Mutating a nanobody against a bacterial GP-PDE domain

The target is a bacterial GP-PDE domain-containing protein, or possibly one domain of it.

Target sequence: MNIPRPELVIHRVNERARLADIPRHFGAEIDLRAEGSKLVLNHDPFKGGEYFTDWLDGYQHGLLVLNIKEAGIEAEVIRLVEARGIKRFFLLDVEFPYIYRASRAGERRIAMRYSEDEAIETVLNYHTKIDWVWIDSNTRLPLDHKTVAALQGFSTCLVCPERWGRPADIPAYAAQMRKLSFQPSAVMTALSHATTWMNALAAPVTTESIAT

Starting nanobody: EVQLVESGGGLVQPGGSLRLSCAASGFSVEYAAISWVRQAPGKGLEWIGRIIIFDLKFYNPSLKSLVTISRDNSKNTLYLQMNSLRAEDTATYYCARLGNYNPYGSSFDLSRYAYWGQGTTVTVSS

Predicted starting complex, target first:
């Protein structure tokens, strides 16, 4: 039986032209801000951007990761996404007071962060309340047998090490996760590294010894 | 081989108590996310609760006052304690473990459970 592989989510697809260059089987991560009465796409503040509604029309790619750069826009973002029939999405980087209130009101499409400095215990408080965990790898892969066990029951998205200047870590991370019997639901990466990730995360190789 | 075997079912009178067991083999219950699930005759599956690492427990809110999940790591066994049983608690009770692969969807999605026991039947009848 084939082991399902993680979905790749392309980082920072903040322009429709860039989205058009991405194969449709990939997901997309975008950065959302308010500008006047409109939502715009930009990682950086005070720089404007494409209108979210224009970008979002006709979206047909995979998992949509909605990075919320400004508190207070979450409900409008969800409304616009749902109005277009998009079902596979989650909110990222939302402020903790929103996570507290919205999850208890039934909004599960939210990611809690886990990293070297963001404790797994905080994630576990939300085990039955939210669906996603965003796993950041600032300097290393923050996984061991205990944290992998704690992440069971969540969908998970791994932030790529090449985002932090360590593209050589991609094969090592895939090997470490395989050793832990852990497979994330998604990996966020750059399009230029997608093939490297796909190769590293492929179904278990034969009995060939690796790294020994 | 991963196996889960439920036991402890049977006939019990209304108001009574019963403890079900789920004996696990092929993996450690300490590190696994394992749920109790039930199916009343003619009904769908109903999630009861889950135990995970660090002895953390999560329950279906409608059942929380009626059930307690516990674990004995030395016996590699989970338990479901049920109290004040009513006729509507008549069901087949299963334990199920999450798979090692995280498909998309809610943690309540039963398709995420890769390993199931055969079930044990509880009948609440006077």
């Amino acid at each position: 039986m084939n082991i399902p592989r993680p979905e790749l989510v392309i980082h920072r697809v903040n322009e429709r032209a860039r989205l058009a260059d991405i194969p449709r089987h990939f997901g997309a991560e975008i950065d959302l801000r308010a500008e006047g009465s409109k939502l715009v796409l930009n990682h950086d503040p005070f720089k404007g951007g494409e209108y979210f509604t224009d970008w979002l029309d006709g979206y047909q790619h995979g998992l949509l990761v909605l990075n919320i750069k400004e508190a207070g826009i979450e409900a409008e973002v969800i409304r616009l996404v749902e109005a277009r029939g998009i079902k596979r999405f989650f909110l990222l980087d939302v402020e903790f007071p929103y996570i507290y209130r919205a999850s208890r009101a039934g909004e599960r499409r939210i990611a809690m962060r886990y990293s070297e400095d963001e404790a797994i215990e905080t994630v576990l408080n939300y085990h039955t309340k939210i669906d996603w965990v965003w796993i950041d790898s600032n300097t290393r892969l923050p996984l061991d047998h205990k944290t992998v066990a704690a992440l069971q029951g969540f969908s998970t998205c791994l932030v790529c090490p090449e985002r932090w200047g360590r593209p050589a870590d991609i094969p090592a991370y895939a090997a470490q996760m395989r050793k832990l019997s852990f497979q994330p639901s998604a990996v966020m990466t750059a399009l230029s590294h997608a093939t490297t990730w796909m190769n590293a995360l492929a179904a278990p190789v034969t009995t060939e010894s690796i790294a020994t | 081989e991963v196996q889960l075997v439920e036991s402890g079912g049977g006939l019990v009178q209304p108001g009574g108590s019963l403890r079900l067991s789920c004996a696990a083999s092929g993996f450690s219950v300490e590190y696994a996310a394992i749920s109790w699930v039930r199916q009343a005759p003619g009904k769908g599956l109903e999630w009861i609760g889950r135990i995970i690492i660090f002895d953390l427990k999560f329950y279906n809110p409608s059942l929380k006052s009626l059930v307690t999940i516990s674990r004995d790591n030395s016996k590699n066994t989970l338990y479901l304690q049920m109290n004040s049983l009513r006729a509507e608690d008549t069901a087949t009770y299963y334990c199920a473990r999450l798979g090692n692969y995280n498909p998309y969807g809610s943690s309540f999605d039963l398709s995420r459970y890769a390993y199931w026991g055969q079930g044990t039947t509880v009948t609440v009848s006077s």

The target's site includes helical stretches around Leu124 and Ala149, a loop and strand from Gln152 to Ser155, and a loop around Gln183. Numbering is sequential along each chain, without an antibody scheme. Mutated residues always belong to the binder, and the residues they touch to the target. All structures and binding effects here come from computation, not experiment.

1. The first candidate changes Ile53 to Leu in CDR2, with Asn100 to Leu and Gly105 to Asn in CDR3. Ile53 rests against Lys146, Ala149 and Ala150, Asn100 grazes Ser181 and Gln183, and Gly105's backbone hydrogen-bonds to Ser155. Think of these mutations as a large predicted downgrade to binding. No reliable pose emerges, so contacts cannot explain the loss.

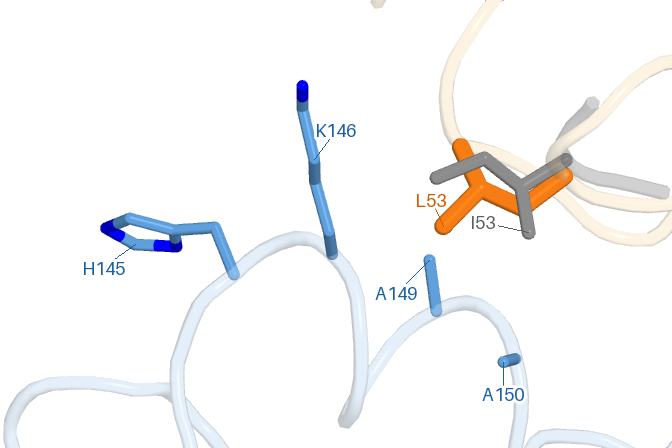
Ile53 (gray) to Leu (orange), overlaid on the earlier pose beside target His145, Lys146, Ala149 and Ala150 (blue). These views use one predicted model apiece and draw its polar contacts as dashes; the text follows the consensus of the predictions, so the two can differ.

2. Next come Phe54 to Trp and Leu56 to Trp in CDR2, with Tyr104 to Thr in CDR3. Phe54 touches Leu124 and Lys146, Leu56 meets Leu124, and Tyr104 hydrogen-bonds to Glu7 while contacting Arg88, Trp132 and Ser185. Under these mutations, the interface is predicted to become stronger, and the candidate becomes the running best. Trp54 adds Ile120 and Ala150, Trp56 adds Glu121 and Asn125, and Thr104 keeps Trp132 and hydrogen-bonds to Arg88. The broader rings plausibly cover more helical surface, though their contribution is not isolated.

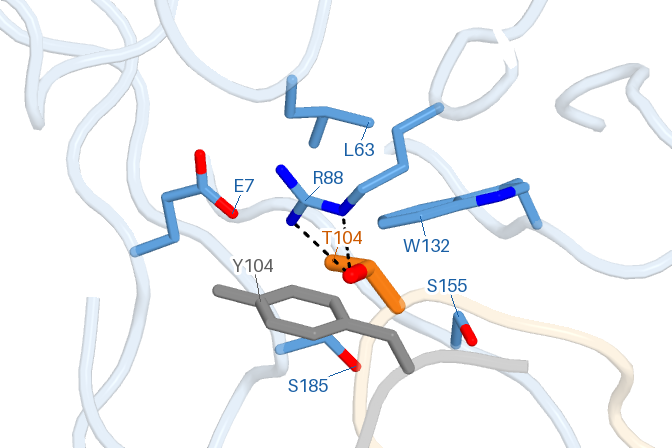
Tyr104 to Thr, with target Glu7, Arg88 and Trp132.

3. This candidate changes Trp54 to Glu and Trp56 to Tyr, replacing the rings covering target Leu124 and its neighbours. Its predicted affinity class is severely compromised. Glu54 makes no lasting contact, and Tyr56 retains only Leu124. A carboxylate probably suits this largely nonpolar patch poorly, and tyrosine spans less of it.

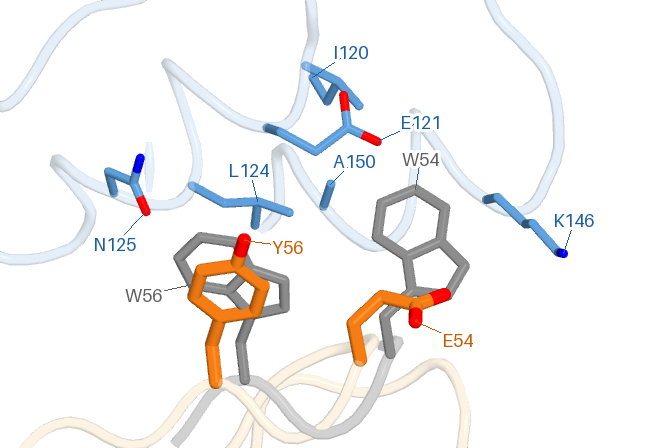
Trp54 to Glu and Trp56 to Tyr, with target Ile120, Leu124 and Asn125.

4. Ala32 to Thr in CDR1 joins Leu98 to Phe and Tyr101 to Asn in CDR3. Ala32 grazes Gln152, Leu98 lies against it, and Tyr101 contacts Pro4 and Gln183. The variant's predicted affinity increases, and all three mutations carry forward. Phe98 covers Gln152 and Gly153, Thr32 remains peripheral, and Asn101 has no stable partner. Binder Asn102 gains a hydrogen bond to Thr156, while others disappear. Wider packing by the phenyl ring may help, but the gain belongs to the set.

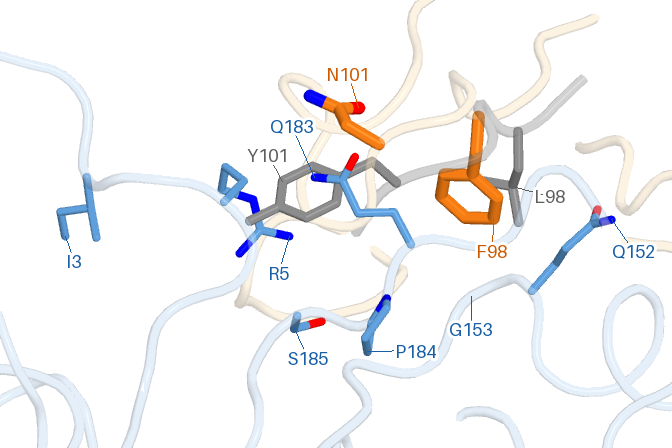
Leu98 to Phe and Tyr101 to Asn, with target Gln152, Gly153 and Gln183.

5. Consider Ile53 to Val, Trp56 to Lys and Thr104 to Tyr. Ile53 contacts Lys146, Ala149 and Ala150; Trp56 spans Glu121, Leu124 and Asn125; Thr104 touches Trp132. Under these mutations, computed affinity moves downward. Val53 loses Lys146 and Lys56 keeps only Leu124, whereas Tyr104 packs widely and hydrogen-bonds to Glu7 and the Ser185 backbone. Those additions apparently cannot offset thinner coverage of the helices.

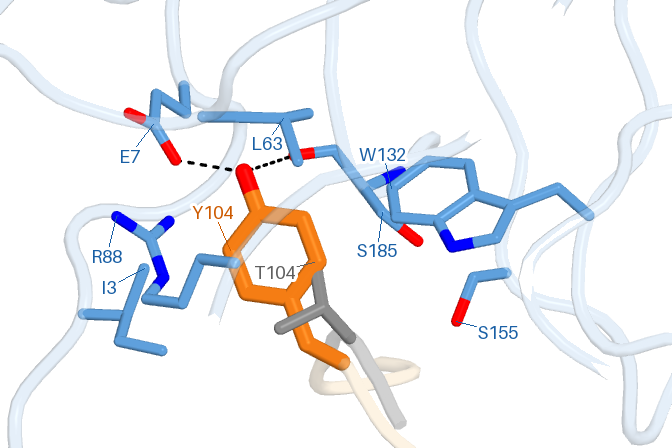
Thr104 to Tyr, with target Glu7, Trp132 and Ser185.

6. Here the mutations are Trp56 to Asn, Gly105 to His and, also in CDR3, Phe108 to Leu. Trp56 covers the Leu124 helix, Gly105 hydrogen-bonds to Ser155, and Phe108 lies against target Arg108 and Thr128. With these changes, the binder is predicted to rank below the running best. Asn56 and His105 only brush the target, and Leu108 loses Thr128. Reduced aromatic packing and the missing Gly105 bond are both plausible causes.

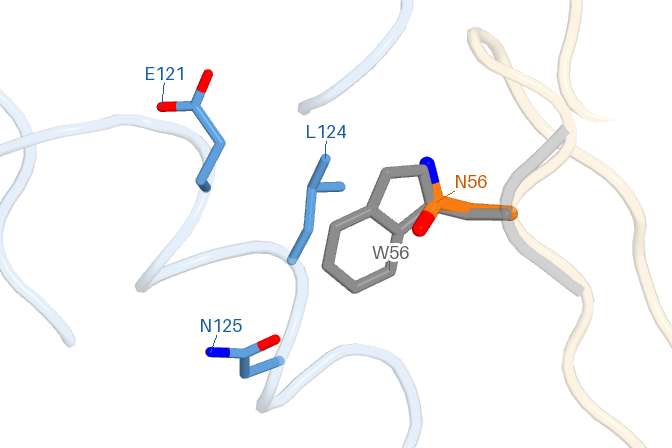
Trp56 to Asn, with target Glu121, Leu124 and Asn125.

7. Ile53 to Glu accompanies Ser107 to Glu and Arg112 to Met in CDR3. Ile53 sits on the Ala149 helix, Ser107 touches Gly153, and Arg112 hydrogen-bonds to the backbone of Gly153 and Phe154. Think of this set as a major downgrade to modelled binding. The binder cannot be placed reliably, so a penalty for burying carboxylates is only a conjecture.

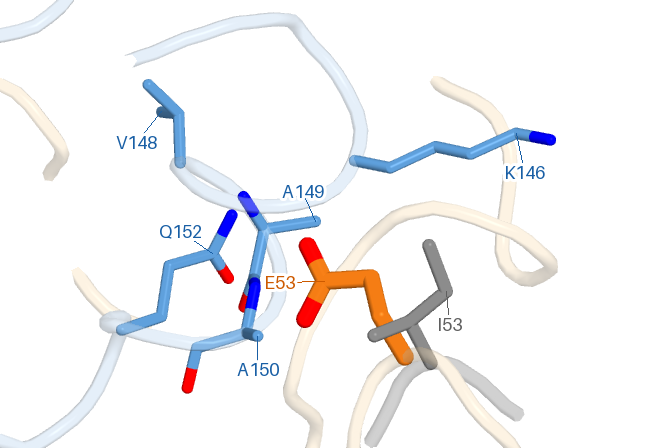
Ile53 to Glu, overlaid on the earlier pose beside target Lys146, Ala149 and Ala150.

8. Take Ala33 to Thr in CDR1, Ile53 to Asp, and Asn102 to Tyr in CDR3. Ala33 holds Gln152 through packing and a backbone hydrogen bond, Ile53 meets the Ala149 helix, and Asn102 hydrogen-bonds to Phe154, Thr156 and Ser185. Under these mutations, the interface is expected to become much weaker. No dependable pose results, although aspartate would plausibly be a poor partner for the target's alanine methyl groups.

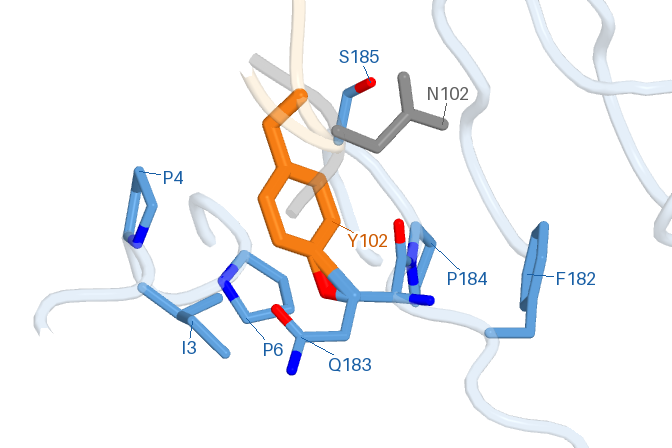
Asn102 to Tyr, with target Pro4, Gln183 and Ser185.

9. This candidate pairs Asn102 to Leu with Pro103 to Lys. Asn102 makes the hydrogen bonds just described, while Pro103 skims Arg5, Ser155 and Ser185. The predicted affinity class is improved, making this the running best. Leu102 nestles against Pro4, Arg5, Pro6 and Gln183, while Lys103 has no persistent contact. Binder Asn101 now hydrogen-bonds to Gln183 and Ser185. The loop seems to gain nonpolar packing while shifting its polar bonding to a neighbour.

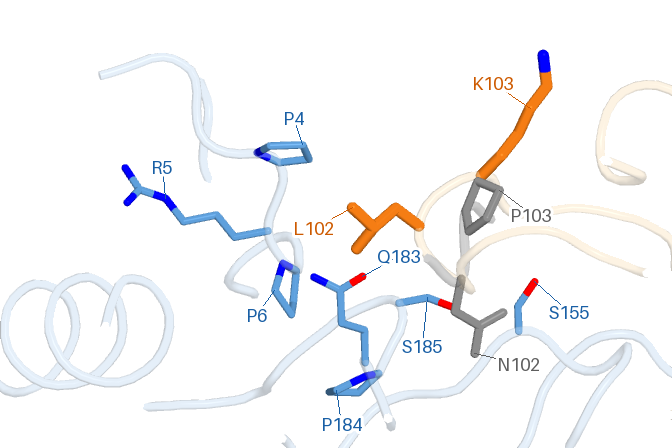
Asn102 to Leu and Pro103 to Lys, with target Pro4, Arg5, Pro6 and Gln183.

10. Now come Thr32 to Ser, Trp56 to Lys and Phe98 to Leu. Thr32 grazes Gln152, Trp56 spans the Leu124 helix, and Phe98 covers Gln152 and Gly153. The variant's computed affinity decreases sharply. Ser32 stays peripheral, Lys56 loses Glu121 and Asn125, and Leu98 scarcely reaches its partners. Removing both aromatic side chains probably sacrifices packing in separate parts of the site.

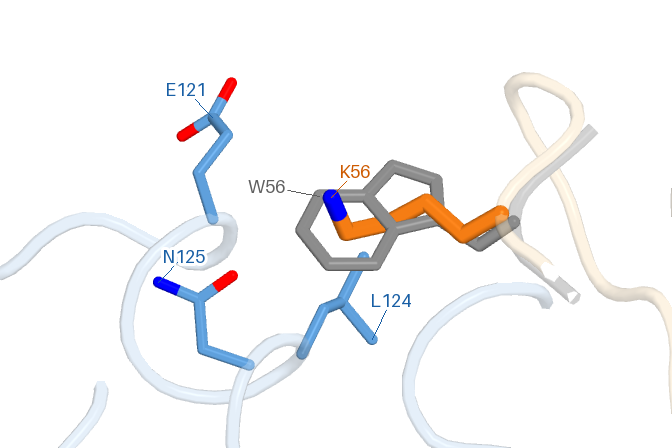
Trp56 to Lys, with target Glu121, Leu124 and Asn125.

11. Tyr31 to Met in CDR1 joins Ile53 to Trp and Phe108 to Lys. Tyr31 contacts His145, Lys146 and Ala149, Ile53 shares that helix, and Phe108 meets Arg108 and Thr128. Under these mutations, predicted affinity moves steeply downward. There is no trustworthy pose, so crowding by Trp53 and repulsion between binder Lys108 and target Arg108 remain hypotheses.

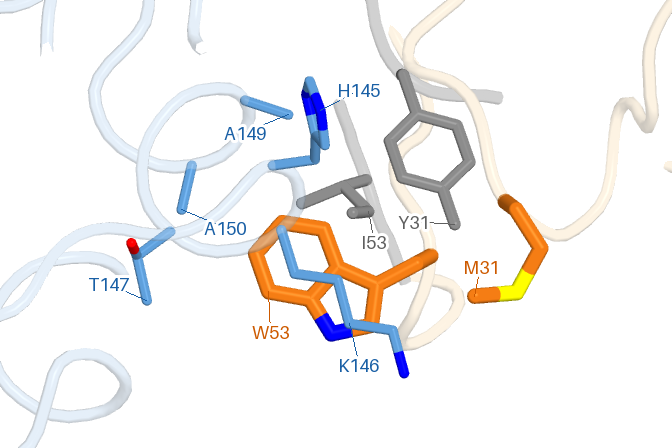
Tyr31 to Met and Ile53 to Trp, with target His145, Lys146 and Ala149.

12. Consider Ile52 to Ala in CDR2, Leu102 to Phe and Phe108 to Glu. Ile52 touches Leu124, Leu102 lies along Pro4 through Pro6, and Phe108 contacts Arg108 and Thr128. With these changes, the binder is expected to rank far below the running best. Its placement is too uncertain to reveal why, but offering target Arg108 an opposite charge does not rescue the set.

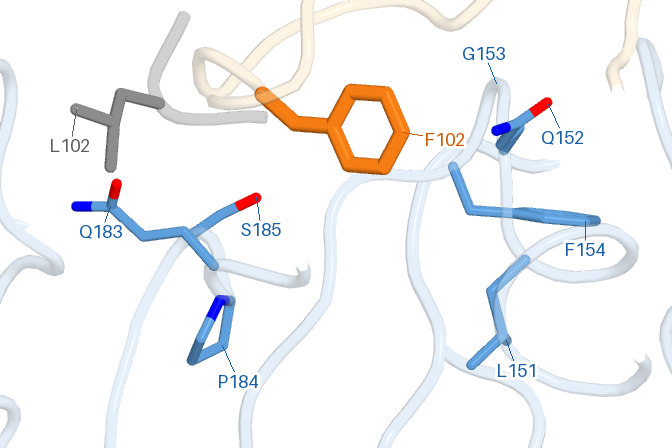
Leu102 to Phe, with target Gln152, Phe154 and Gln183.

13. This candidate combines Leu102 to Asn, Thr104 to Tyr and Phe108 to Tyr. Leu102 covers Pro4 through Pro6 and Gln183, Thr104 touches Trp132 and Ser155, and Phe108 meets Arg108 and Thr128. Think of the combination as a predicted downgrade to binding. Asn102 hydrogen-bonds to the Arg5 backbone and Tyr104 to Glu7 and Arg88. However, Asn102 loses Pro6 and Gln183, Tyr108 loses Thr128, and binder Asn101 gives up its hydrogen bonds. These losses apparently outweigh the new polar contacts.

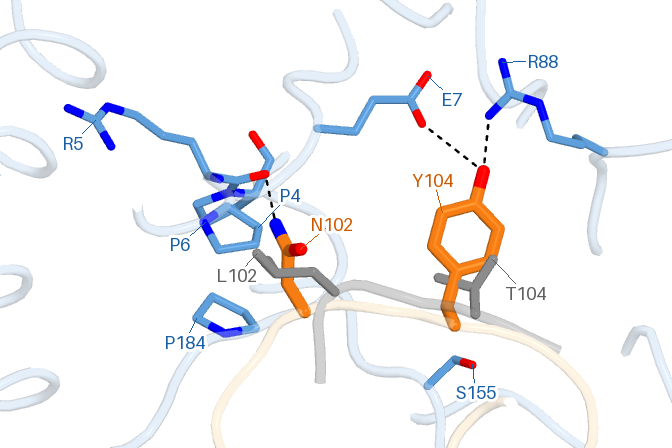
Leu102 to Asn and Thr104 to Tyr, with target Pro4, Arg5, Glu7 and Arg88.

14. Take Trp56 to Asp with Asn100 to Tyr. Trp56 covers Glu121, Leu124 and Asn125, while Asn100 brushes Gln183. Under this pair, the modelled interface becomes far weaker. No credible pose is available. Replacing a broad ring with an acid near target Glu121 could be costly, but Tyr100 may also contribute.

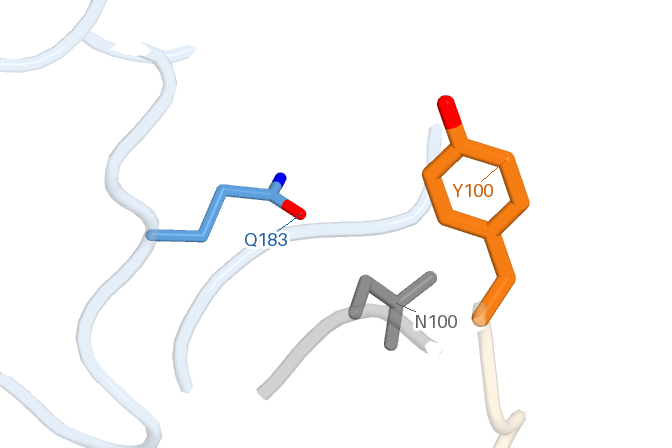
Asn100 to Tyr, overlaid on the earlier pose beside target Gln183.

15. Arg50 to Leu in CDR2 accompanies Thr104 to Ile and Arg112 to Gly. Arg50 hydrogen-bonds to His127, Thr104 contacts Trp132 and Ser155, and Arg112 bonds to the Gly153 backbone. The predicted affinity class is heavily compromised. Leu50 hardly reaches His127, Ile104 shifts to Ser185, and Gly112 has no steady partner. Losing the arginines' long reach and hydrogen-bond donors is a likely cause, though neither is tested alone.

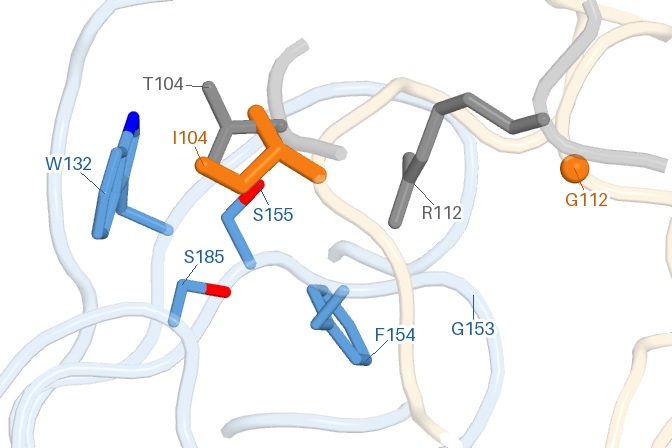
Thr104 to Ile and Arg112 to Gly, with target Trp132, Gly153 and Ser185.

The overall best is candidate 9, predicted to bind far better than the start. It accumulates Thr32, Trp54, Trp56, Phe98, Asn101, Leu102, Lys103 and Thr104.

Final sequence: EVQLVESGGGLVQPGGSLRLSCAASGFSVEYTAISWVRQAPGKGLEWIGRIIIWDWKFYNPSLKSLVTISRDNSKNTLYLQMNSLRAEDTATYYCARFGNNLKTGSSFDLSRYAYWGQGTTVTVSS

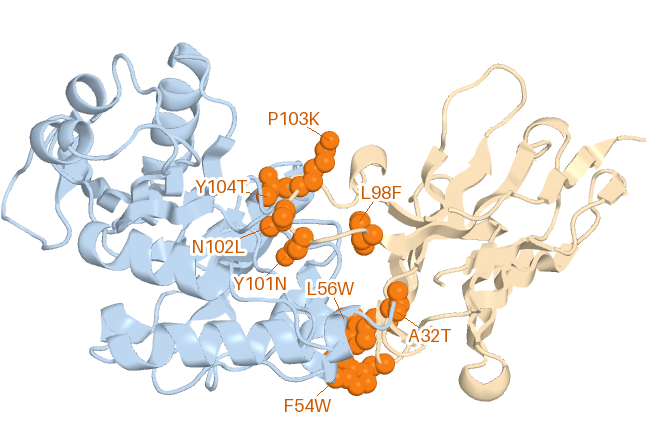
The final complex, with the target pale blue, the binder pale orange and side chains differing from the start as orange spheres.

What does this target want? Because mutations come in groups, each positional preference is an inference. The predictions favor broad aromatics at binder positions 54 and 56 over target Leu124, with Tyr31 and the compact, nonpolar Ile53 on the Ala149 helix. In CDR3, they favor Phe98 against Gln152 and Gly153, Leu102 against the target's prolines, a small Thr104, and Phe108 against Arg108 and Thr128. Binder Arg50, Asn101 and Arg112, with the Ala33 and Gly105 backbones, supply hydrogen bonds. The predictions disfavor shrinking the tryptophans, putting charges at these packing positions, removing the arginines, and giving up established packing for extra polar contacts.